# Side-chain swaps in a minibinder against ribosomal protein cS23

Target, small ribosomal subunit protein cS23 from Mesostigma viride: MNIFIKQNSSTVKRRYPLQKFVLKFLWLEKNLAVTVDQVTNRGNSPITEYFFWPRKDAWEELKDALANKPWISYDESIALLNQTTDVINYWQEDEKKPSLSEAQAKFPNCIFTDKFANCLYEN

Starting binder, 63 residues: NIIKFLEYLLEKYKDYLDEDIYIVLQMMIAEVKRSMGRSEEDVIFFSETFKKFLFEMVEEKKQ

Backbone model:
């Protein structure tokens, strides 16, 4: 199942998140780092460590990490891994890496951060 | 406190780390800071993951 479903929050009062898991990417100079958070009504909580591409095979490491989580279904894991592939290919396709804002526009269901954005969000 | 300890470890071993790894470890400290007072589980997760990752990178560099 494709995860690009959009919600109009003005028409429905949401009491639970639309997706259970979210991919987070760190847009680094020589690497792309990836992790998965679980989405809860109290915020996001990490469920994997960071995996680095191309320093390591981050896709394979993520696959193994998701397989070790019995509450994550096969279909959920495949959707996360397929999206990870798409982001990796997008990140590495040119010498000049896409900007963070371009990445967020292309993959609205993922979270992108770099070293400059890590202090943006506090309540 | 845990934040000062993690910052100490990062400074102590920073010469073993490339720039990307150093940045990720800094972000993990930020995640610990953000989790304090909100989620003890997340504090433990990020601080333990930080230590594991730091020492793995240090060991890789020594090889």
């Amino acid at each position: 199942m494709n995860i690009f479903i959009k919600q109009n929050s003005s028409t429905v009062k949401r009491r639970y998140p639309l997706q259970k898991f979210v991919l987070k990417f760190l847009w680094l100079e020589k690497n792309l780092a990836v992790t998965v958070d679980q989405v809860t009504n109290r915020g996001n909580s990490p469920i994997t460590e960071y995996f680095f591409w191309p320093r390591k095979d981050a896709w394979e490491e993520l696959k193994d990490a998701l397989a070790n989580k019995p509450w994550i279904s096969y279909d959920e894991s495949i959707a996360l891994l397929n999206q990870t592939t798409d982001v990796i290919n997008y990140w590495q396709e040119d010498e000049k890496k896409p900007s963070l804002s371009e990445a967020q526009a292309k993959f609205p269901n993922c979270i992108f951060t770099d070293k400059f954005a890590n202090c943006l969000y506090e309540n | 406190n845990i934040i000062k300890f993690l910052e100490y470890l990062l400074e102590k071993y920073k010469d073993y780390l490339d720039e990307d790894i150093y940045i990720v470890l800094q972000m993990m400290i930020a995640e610990v800071k953000r989790s304090m007072g909100r989620s003890e589980e997340d504090v433990i997760f990020f601080s333990e993951t930080f230590k594991k990752f730091l020492f793995e990178m240090v060991e890789e560099k020594k090889q």

The site on the target combined exposed hydrophobic residues (L26, L28, P46, Y50, F52), a polar loop at E29 to N31, and charged side chains including K24, E49, R55, K56 and K115. The binder met it mainly with helices 2 and 3. All structures and binding effects described here were computed, not measured.

Each variant was compared with the baseline, the best design up to that point. Residues below belong to the binder unless marked as the target's.

## 1. F53I + M57F

On helix 3, F53 rested against target F52, and M57 grazed target R55. With both swaps, predicted affinity held about level, and neither was kept. I53 only brushed target Y50 and F52, while F57 lay against target F52, R55 and K56. The new ring may have made up for the one removed.

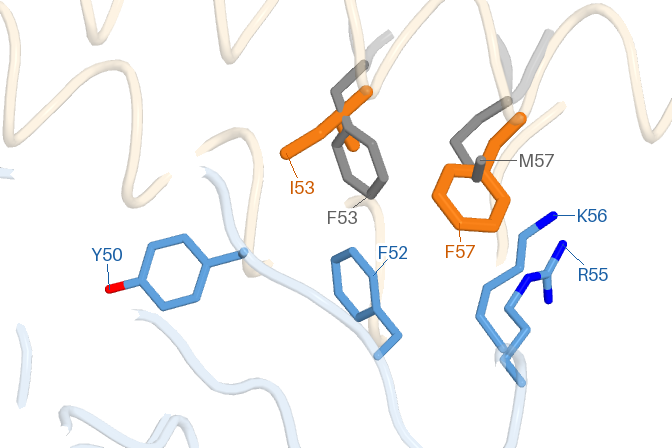
F53I and M57F beside target Y50, F52, R55 and K56, with old side chains gray, new ones orange and target residues blue. Each close-up shows one of several predicted models, with close polar atoms joined by dashes; some don't hold up in repeat predictions, and the text doesn't count them.

## 2. M27H + F53I

M27, on helix 2, touched target L26 and T113, and F53 touched target F52. When both were replaced, the binder was predicted to bind about equally well, and the baseline stood. The new residues preserved those contacts, and H27 added a hydrogen bond to target Y50. Losses nearby, including E19's salt bridge to target K115, may have offset it.

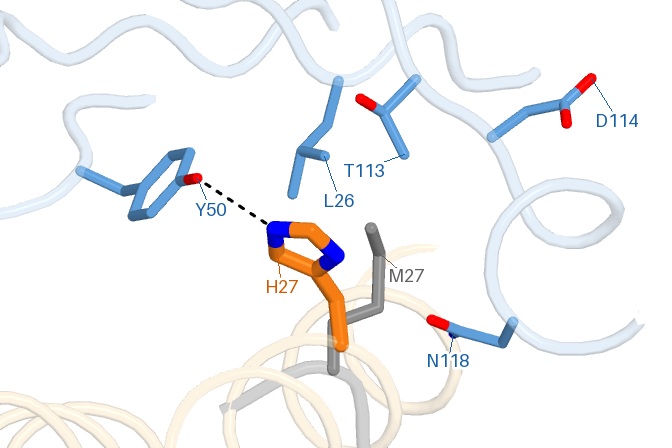
M27H with target L26, Y50 and T113.

## 3. E19D + F53I

E19, on helix 2, paired with target K115, while F53 met target F52. These swaps lowered predicted affinity and were dropped. Neither new residue held a steady contact, and D18 lost its salt bridge to target R55. Since F53I had been tolerated in other company, the shorter acid at 19 was the likelier cause, though it was not tested alone.

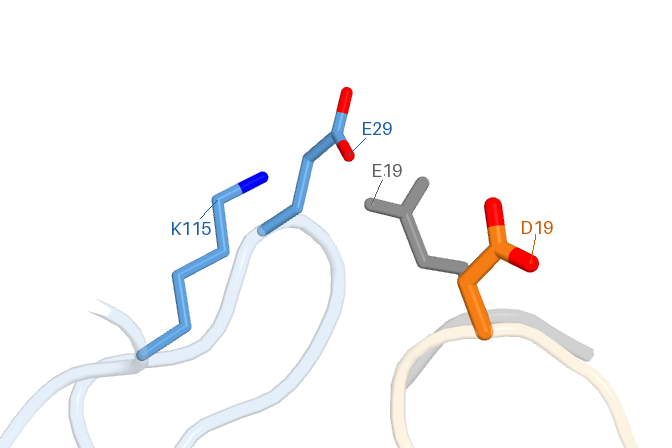
E19D with target E29 and K115.

## 4. D20Y + M27Y

D20, on helix 2, sat against target L28 and K30 and hydrogen-bonded to the target's E29 to N31 backbone and N31 side chain. M27 touched target L26 and T113. In the prediction, the pair left the binder binding far less tightly, and it was discarded. The binder could not be placed reliably. Tyrosine probably could not reproduce aspartate's compact hydrogen bonding, and bulk at 27 may also have hurt.

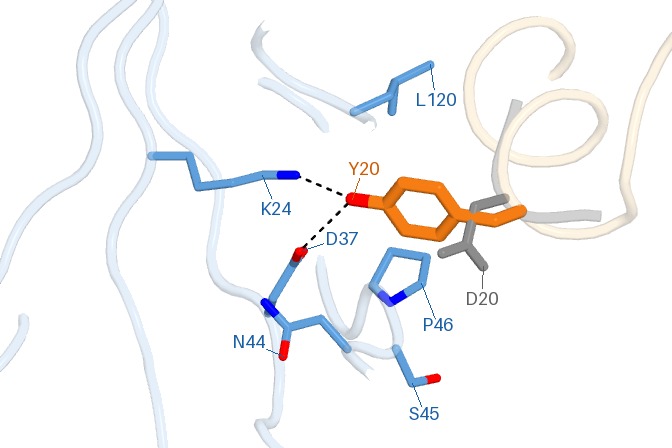
D20Y with target K24, D37, N44 and P46, the baseline binder overlaid on the variant's pose.

## 5. E19N + D20S

E19 formed a salt bridge with target K115, and D20 held the target's E29 to N31 loop. As a result of these swaps, computed affinity fell sharply, and the baseline stayed. No dependable pose emerged. Both replacements were small and polar but uncharged, suggesting that this region needed a carboxylate, a strong acceptor for backbone NH groups.

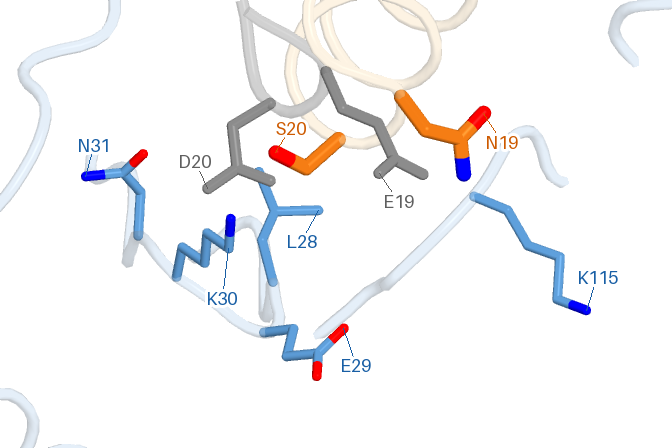
E19N and D20S with target L28, E29, K30, N31 and K115.

## 6. R34F + F53M

R34, on helix 2, had no steady partner, and F53 leaned on target F52. With these swaps made, the binder was predicted to bind far better, and it became the baseline. M53 still met target F52, and F34 found no stable contact. Elsewhere, A30 reached target Y121 and F45 reached target I47. These modest changes did not explain so large a gain or show which swap supplied it.

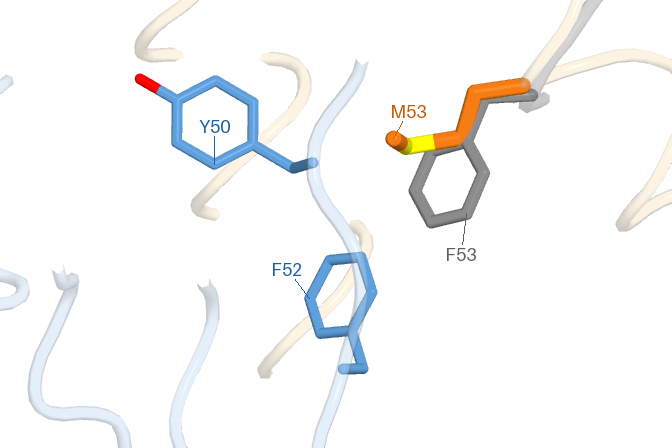
F53M with target Y50 and F52.

## 7. A30G + M53I

A30, on helix 2, touched target Y121, and M53 touched target F52. The swaps reduced modelled affinity and were not carried forward. I53 retained its partner, but G30 had none. Glycine tends to destabilize helices, making it the more plausible culprit of the two.

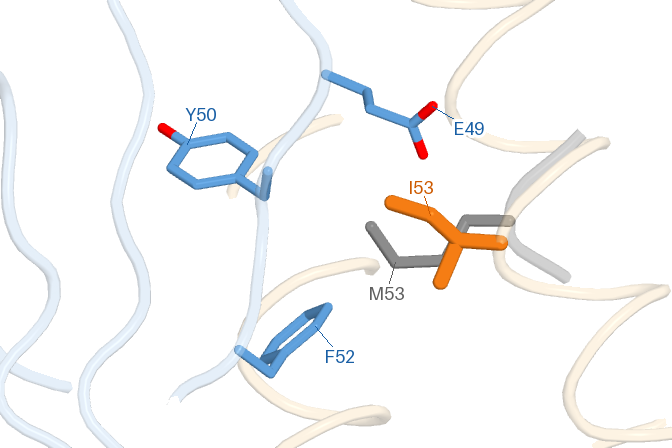
M53I with target E49, Y50 and F52.

## 8. M27H + T49Q + M53I + M57F

M27 contacted target L26, Y50 and N118. Along helix 3, T49 met target E49, M53 met target F52, and M57 skimmed target R55. The variant was expected to bind about as tightly as the baseline, which stayed. H27 hydrogen-bonded to target Y50, Q49 remained on target E49, and I53 and F57 together covered target E49, Y50, F52, R55 and K56. D20 lost its bond to the target E29 backbone, but the contacts gave no clear reason why the broader packing brought no gain.

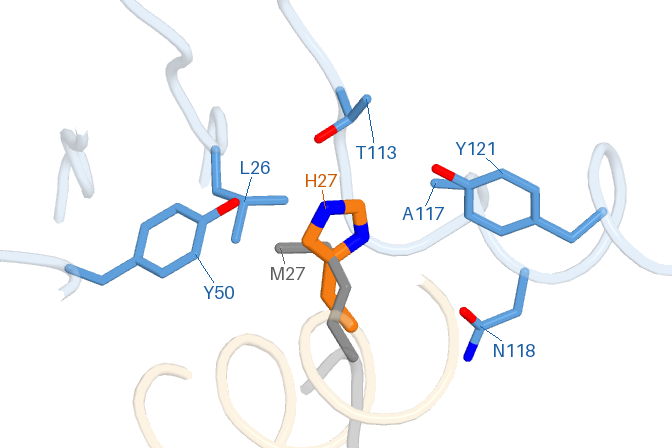
M27H with target L26, Y50, T113 and N118.

## 9. M27T + M28L + F45I + E60Q

On helix 2, M27 touched target L26, Y50 and N118, and M28 touched target Y50. On helix 3, F45 covered target P46 to T48, and E60 paired with target R55 and K56. Following these swaps, predicted affinity dropped steeply, and all were discarded. The pose was too uncertain to read. Short, branched side chains at 27 and 45 may have failed to reach the target, but no swap was isolated.

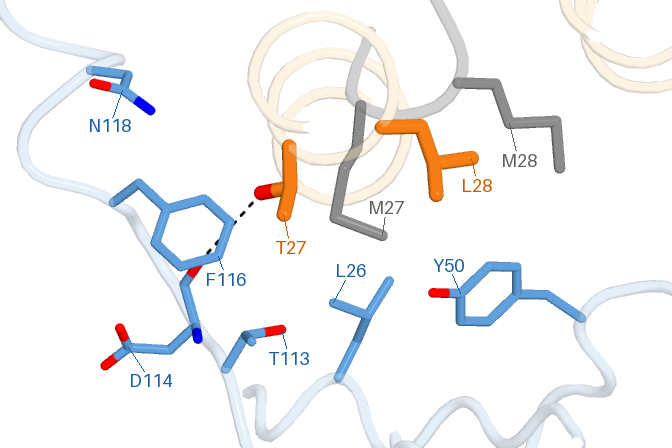
M27T and M28L with target L26, Y50, T113 and N118.

## 10. F46Y + K52R

On helix 3, F46 lay against target P46, and K52 formed a salt bridge with target E49. Once swapped, the binder was modelled as binding about equally well, so the baseline remained. Y46 and R52 made the same contacts, probably because the ring and the positive charge were both preserved.

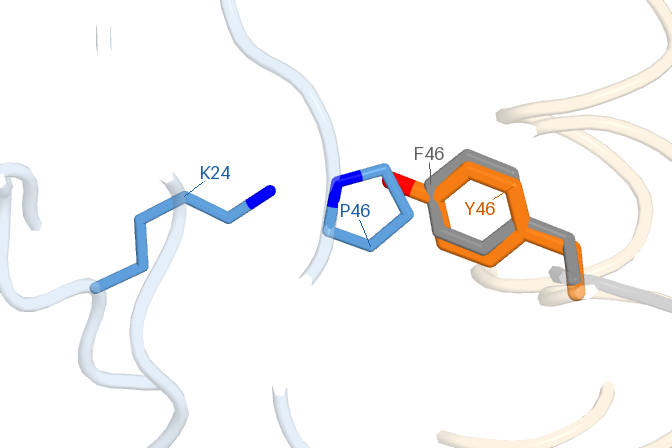
F46Y with target K24 and P46.

## 11. D20H + A30Y

D20 bonded to the target's E29 to N31 loop, and A30 touched target Y121. These swaps cut predicted affinity severely and were rejected. The model gave no trustworthy placement. Losing the aspartate was again the likely cause, although a large ring at 30 could have contributed.

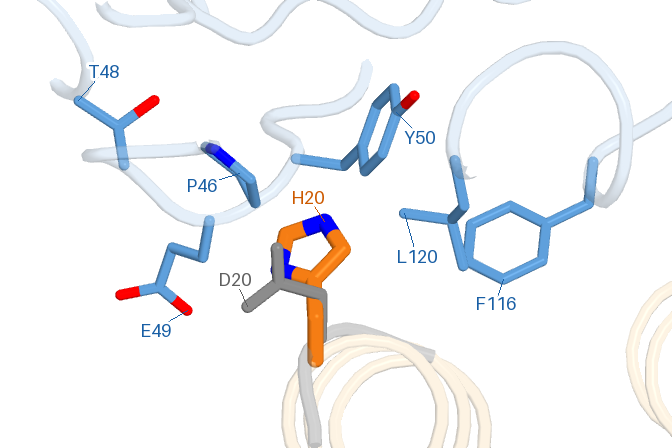
D20H with target P46, T48, E49 and Y50, the baseline binder overlaid on the variant's pose.

## 12. I44K + F46L

On helix 3, I44 made no lasting target contact, and F46 rested on target P46. By prediction, the pair left the binder binding more tightly, and both swaps entered the baseline. L46 stayed on target P46 and K44 had no steady partner, so the contacts did not explain the gain. Leucine may have fitted the proline better, or lysine may have suited a position outside the interface.

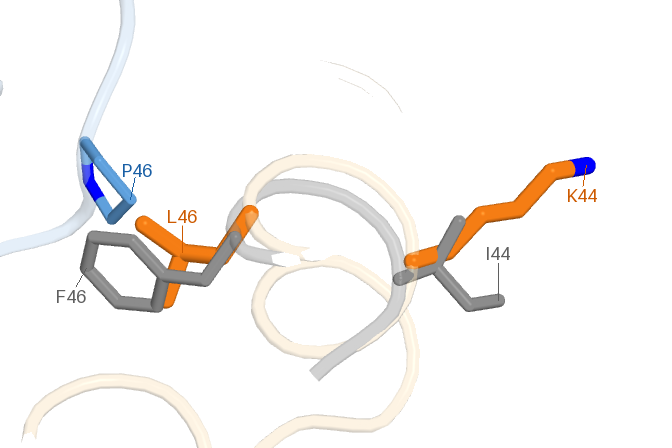
I44K and F46L with target P46.

## 13. E19W + I23W + M53L + E60Q

In this baseline E19 had no steady partner, while I23, also on helix 2, touched target L28 and K115. M53 met target E49 and F52, and E60 paired with target R55 and K56. After the swaps, computed affinity was about unchanged, and none was kept. W19 grazed target E29, W23 met target A117, L53 kept target F52, and Q60 only brushed target R55. E60's salt bridges appeared dispensable, unless the other swaps compensated.

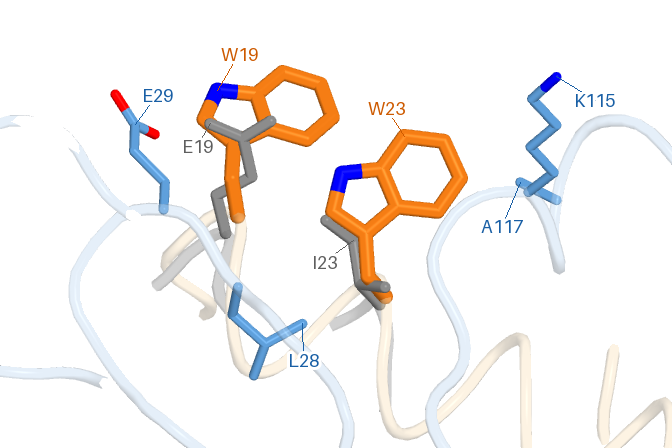
E19W and I23W with target L28, E29, K115 and A117.

## 14. L25H + M28I + A30G + F34M

Of these helix 2 residues, only M28 had a steady partner in the baseline, target Y50. With the swaps in place, the binder was predicted to bind slightly worse, and they were dropped. I28 kept that contact and H25 made none. G30 lightly touched target L120 and E122, as M34 did target C119. A less stable helix was a possible cause, as in variant 7.

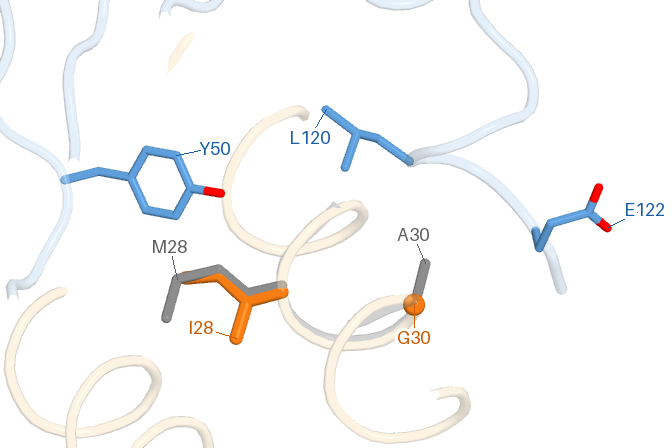
M28I and A30G with target Y50, L120 and E122.

## 15. M57W + E60W

M57 now lay against target F52 and R55, and E60 formed salt bridges with target R55 and K56. The tryptophans kept predicted affinity about the same and were not adopted. W57 covered target F52, R55 and K56, and W60 rested on target R55. Rings can lie along arginine and lysine side chains, so packing may have replaced the lost charge pairing.

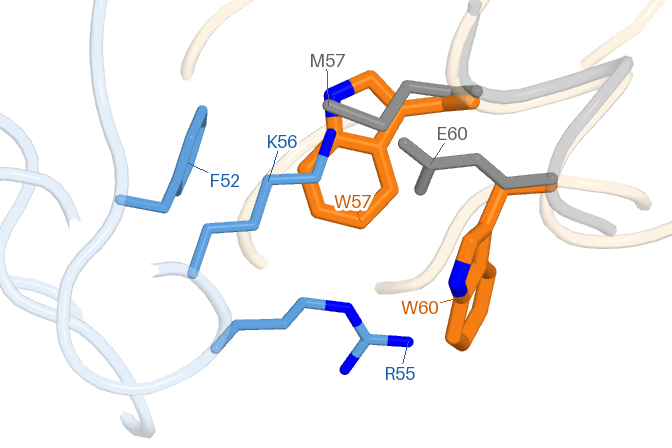
M57W and E60W with target F52, R55 and K56.

## 16. I3V + D42P + K44I + E56T

I3, on helix 1, and K44 had no steady target contacts. On helix 3, D42 hydrogen-bonded to target S45 and touched target P46, while E56 sat near the like-charged target E49. The swaps were expected to leave the binder binding far less tightly, and the baseline stood. P42 kept target P46 but lost the hydrogen bond, and the other new residues held no contacts. Proline may also have distorted the helix, and reversing I44K may have added to the cost.

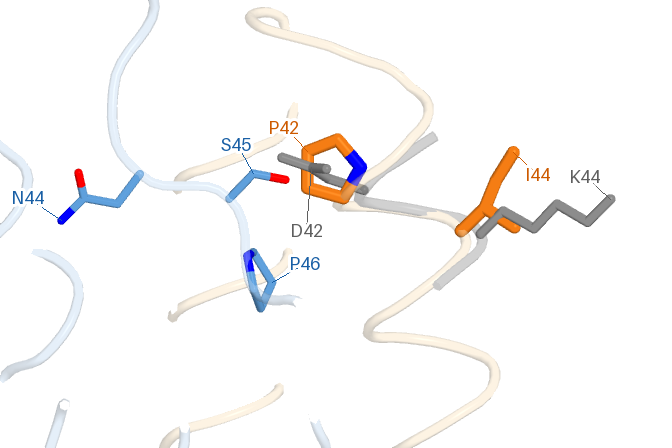
D42P and K44I with target N44, S45 and P46.

## 17. M28I + K62L

M28 touched target Y50, and K62, near the end of helix 3, had no stable partner. Modelled affinity held roughly steady after these swaps, and neither was retained. I28 still met target Y50, and L62 stayed out of contact. Either hydrophobic side chain seemed adequate at 28.

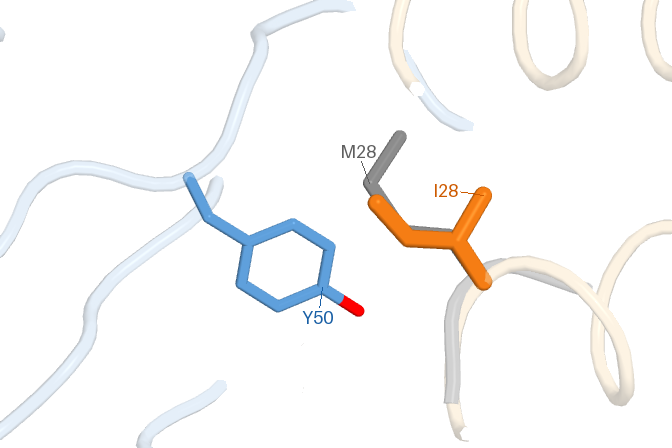
M28I with target Y50.

## 18. D20R + I21E

D20 held the target's E29 to N31 loop, and its neighbor I21 leaned on target F52. When both were swapped, the binder was predicted to bind far worse, and the variant was set aside. Its position on the target was uncertain. Arginine presumably could not accept the loop's hydrogen bonds, and glutamate would have put a charge against an aromatic surface.

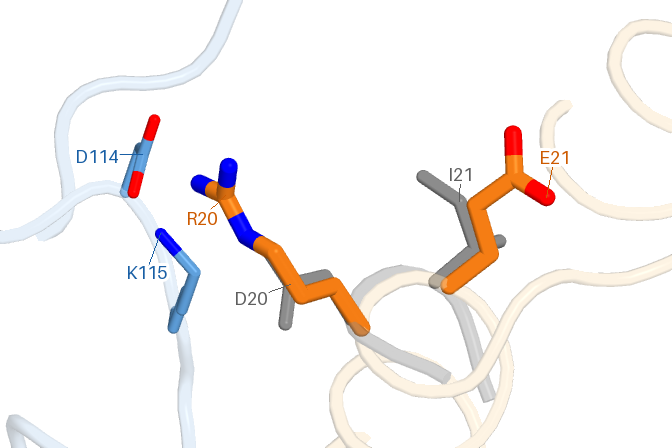
D20R and I21E with target D114 and K115, the baseline binder overlaid on the variant's pose.

## 19. M27H + S35Y + M53I + M57F

M27 touched target L26, and S35, further along helix 2, had no steady partner. M53 met target E49 and F52, and M57 met target F52 and R55. These swaps raised predicted affinity slightly and were kept. H27 hydrogen-bonded to target Y50, while Y35 bonded to the target N44 backbone and lay against target P46. I53 added target Y50, and F57 added target K56. Variant 8 had shared all but S35Y without a gain, which pointed to Y35, although that variant also carried T49Q and came from an earlier baseline.

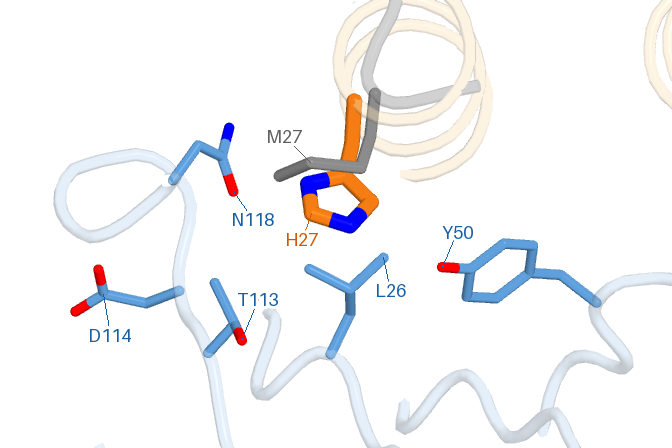
M27H with target L26, Y50, T113, D114 and N118.

## The best design

Variant 19 was the best overall and was predicted to bind far better than the start. It combined the swaps from variants 6, 12 and 19, for a net change of M27H + R34F + S35Y + I44K + F46L + F53I + M57F.

Final binder: NIIKFLEYLLEKYKDYLDEDIYIVLQHMIAEVKFYMGRSEEDVKFLSETFKKILFEFVEEKKQ

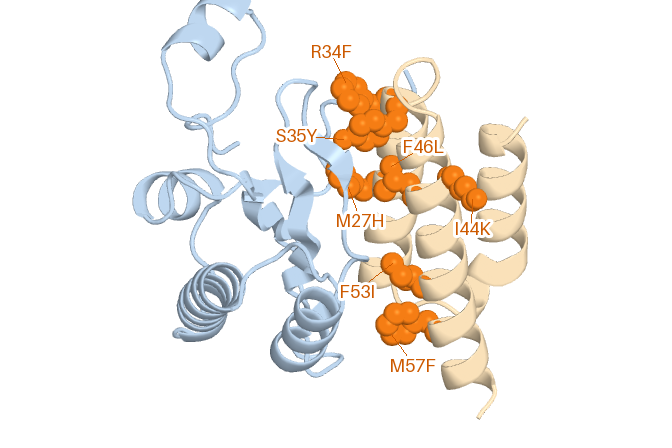
The final complex, with the target pale blue, the binder pale orange and side chains that differ from the start as orange spheres.

## What this target wants from a binder

The predictions most consistently favored aspartate at 20, hydrogen-bonded to the target loop around K30 and N31. Every variant that replaced it fared far worse, though each carried a second swap.

They also favored a broad hydrophobic face. I21, I23, V24, M28, I53 and F57 covered target L26, L28, Y50 and F52, while Y35, F45 and L46 gathered around target P46. Methionine or histidine served at 27, several hydrophobic residues at 53, and methionine or an aromatic ring at 57. Among the polar contacts, D42 bonded to target S45, and lysine or arginine at 52 paired with target E49. The acids at 19 and 60 were replaceable in some combinations. F34 and K44 each arrived in an improved variant without steady target contacts, so positions outside the interface may also have mattered.

The predictions argued against replacing D20, and against combinations that put glycine at 30, proline at 42, a charge at 21, or short, branched side chains at both 27 and 45.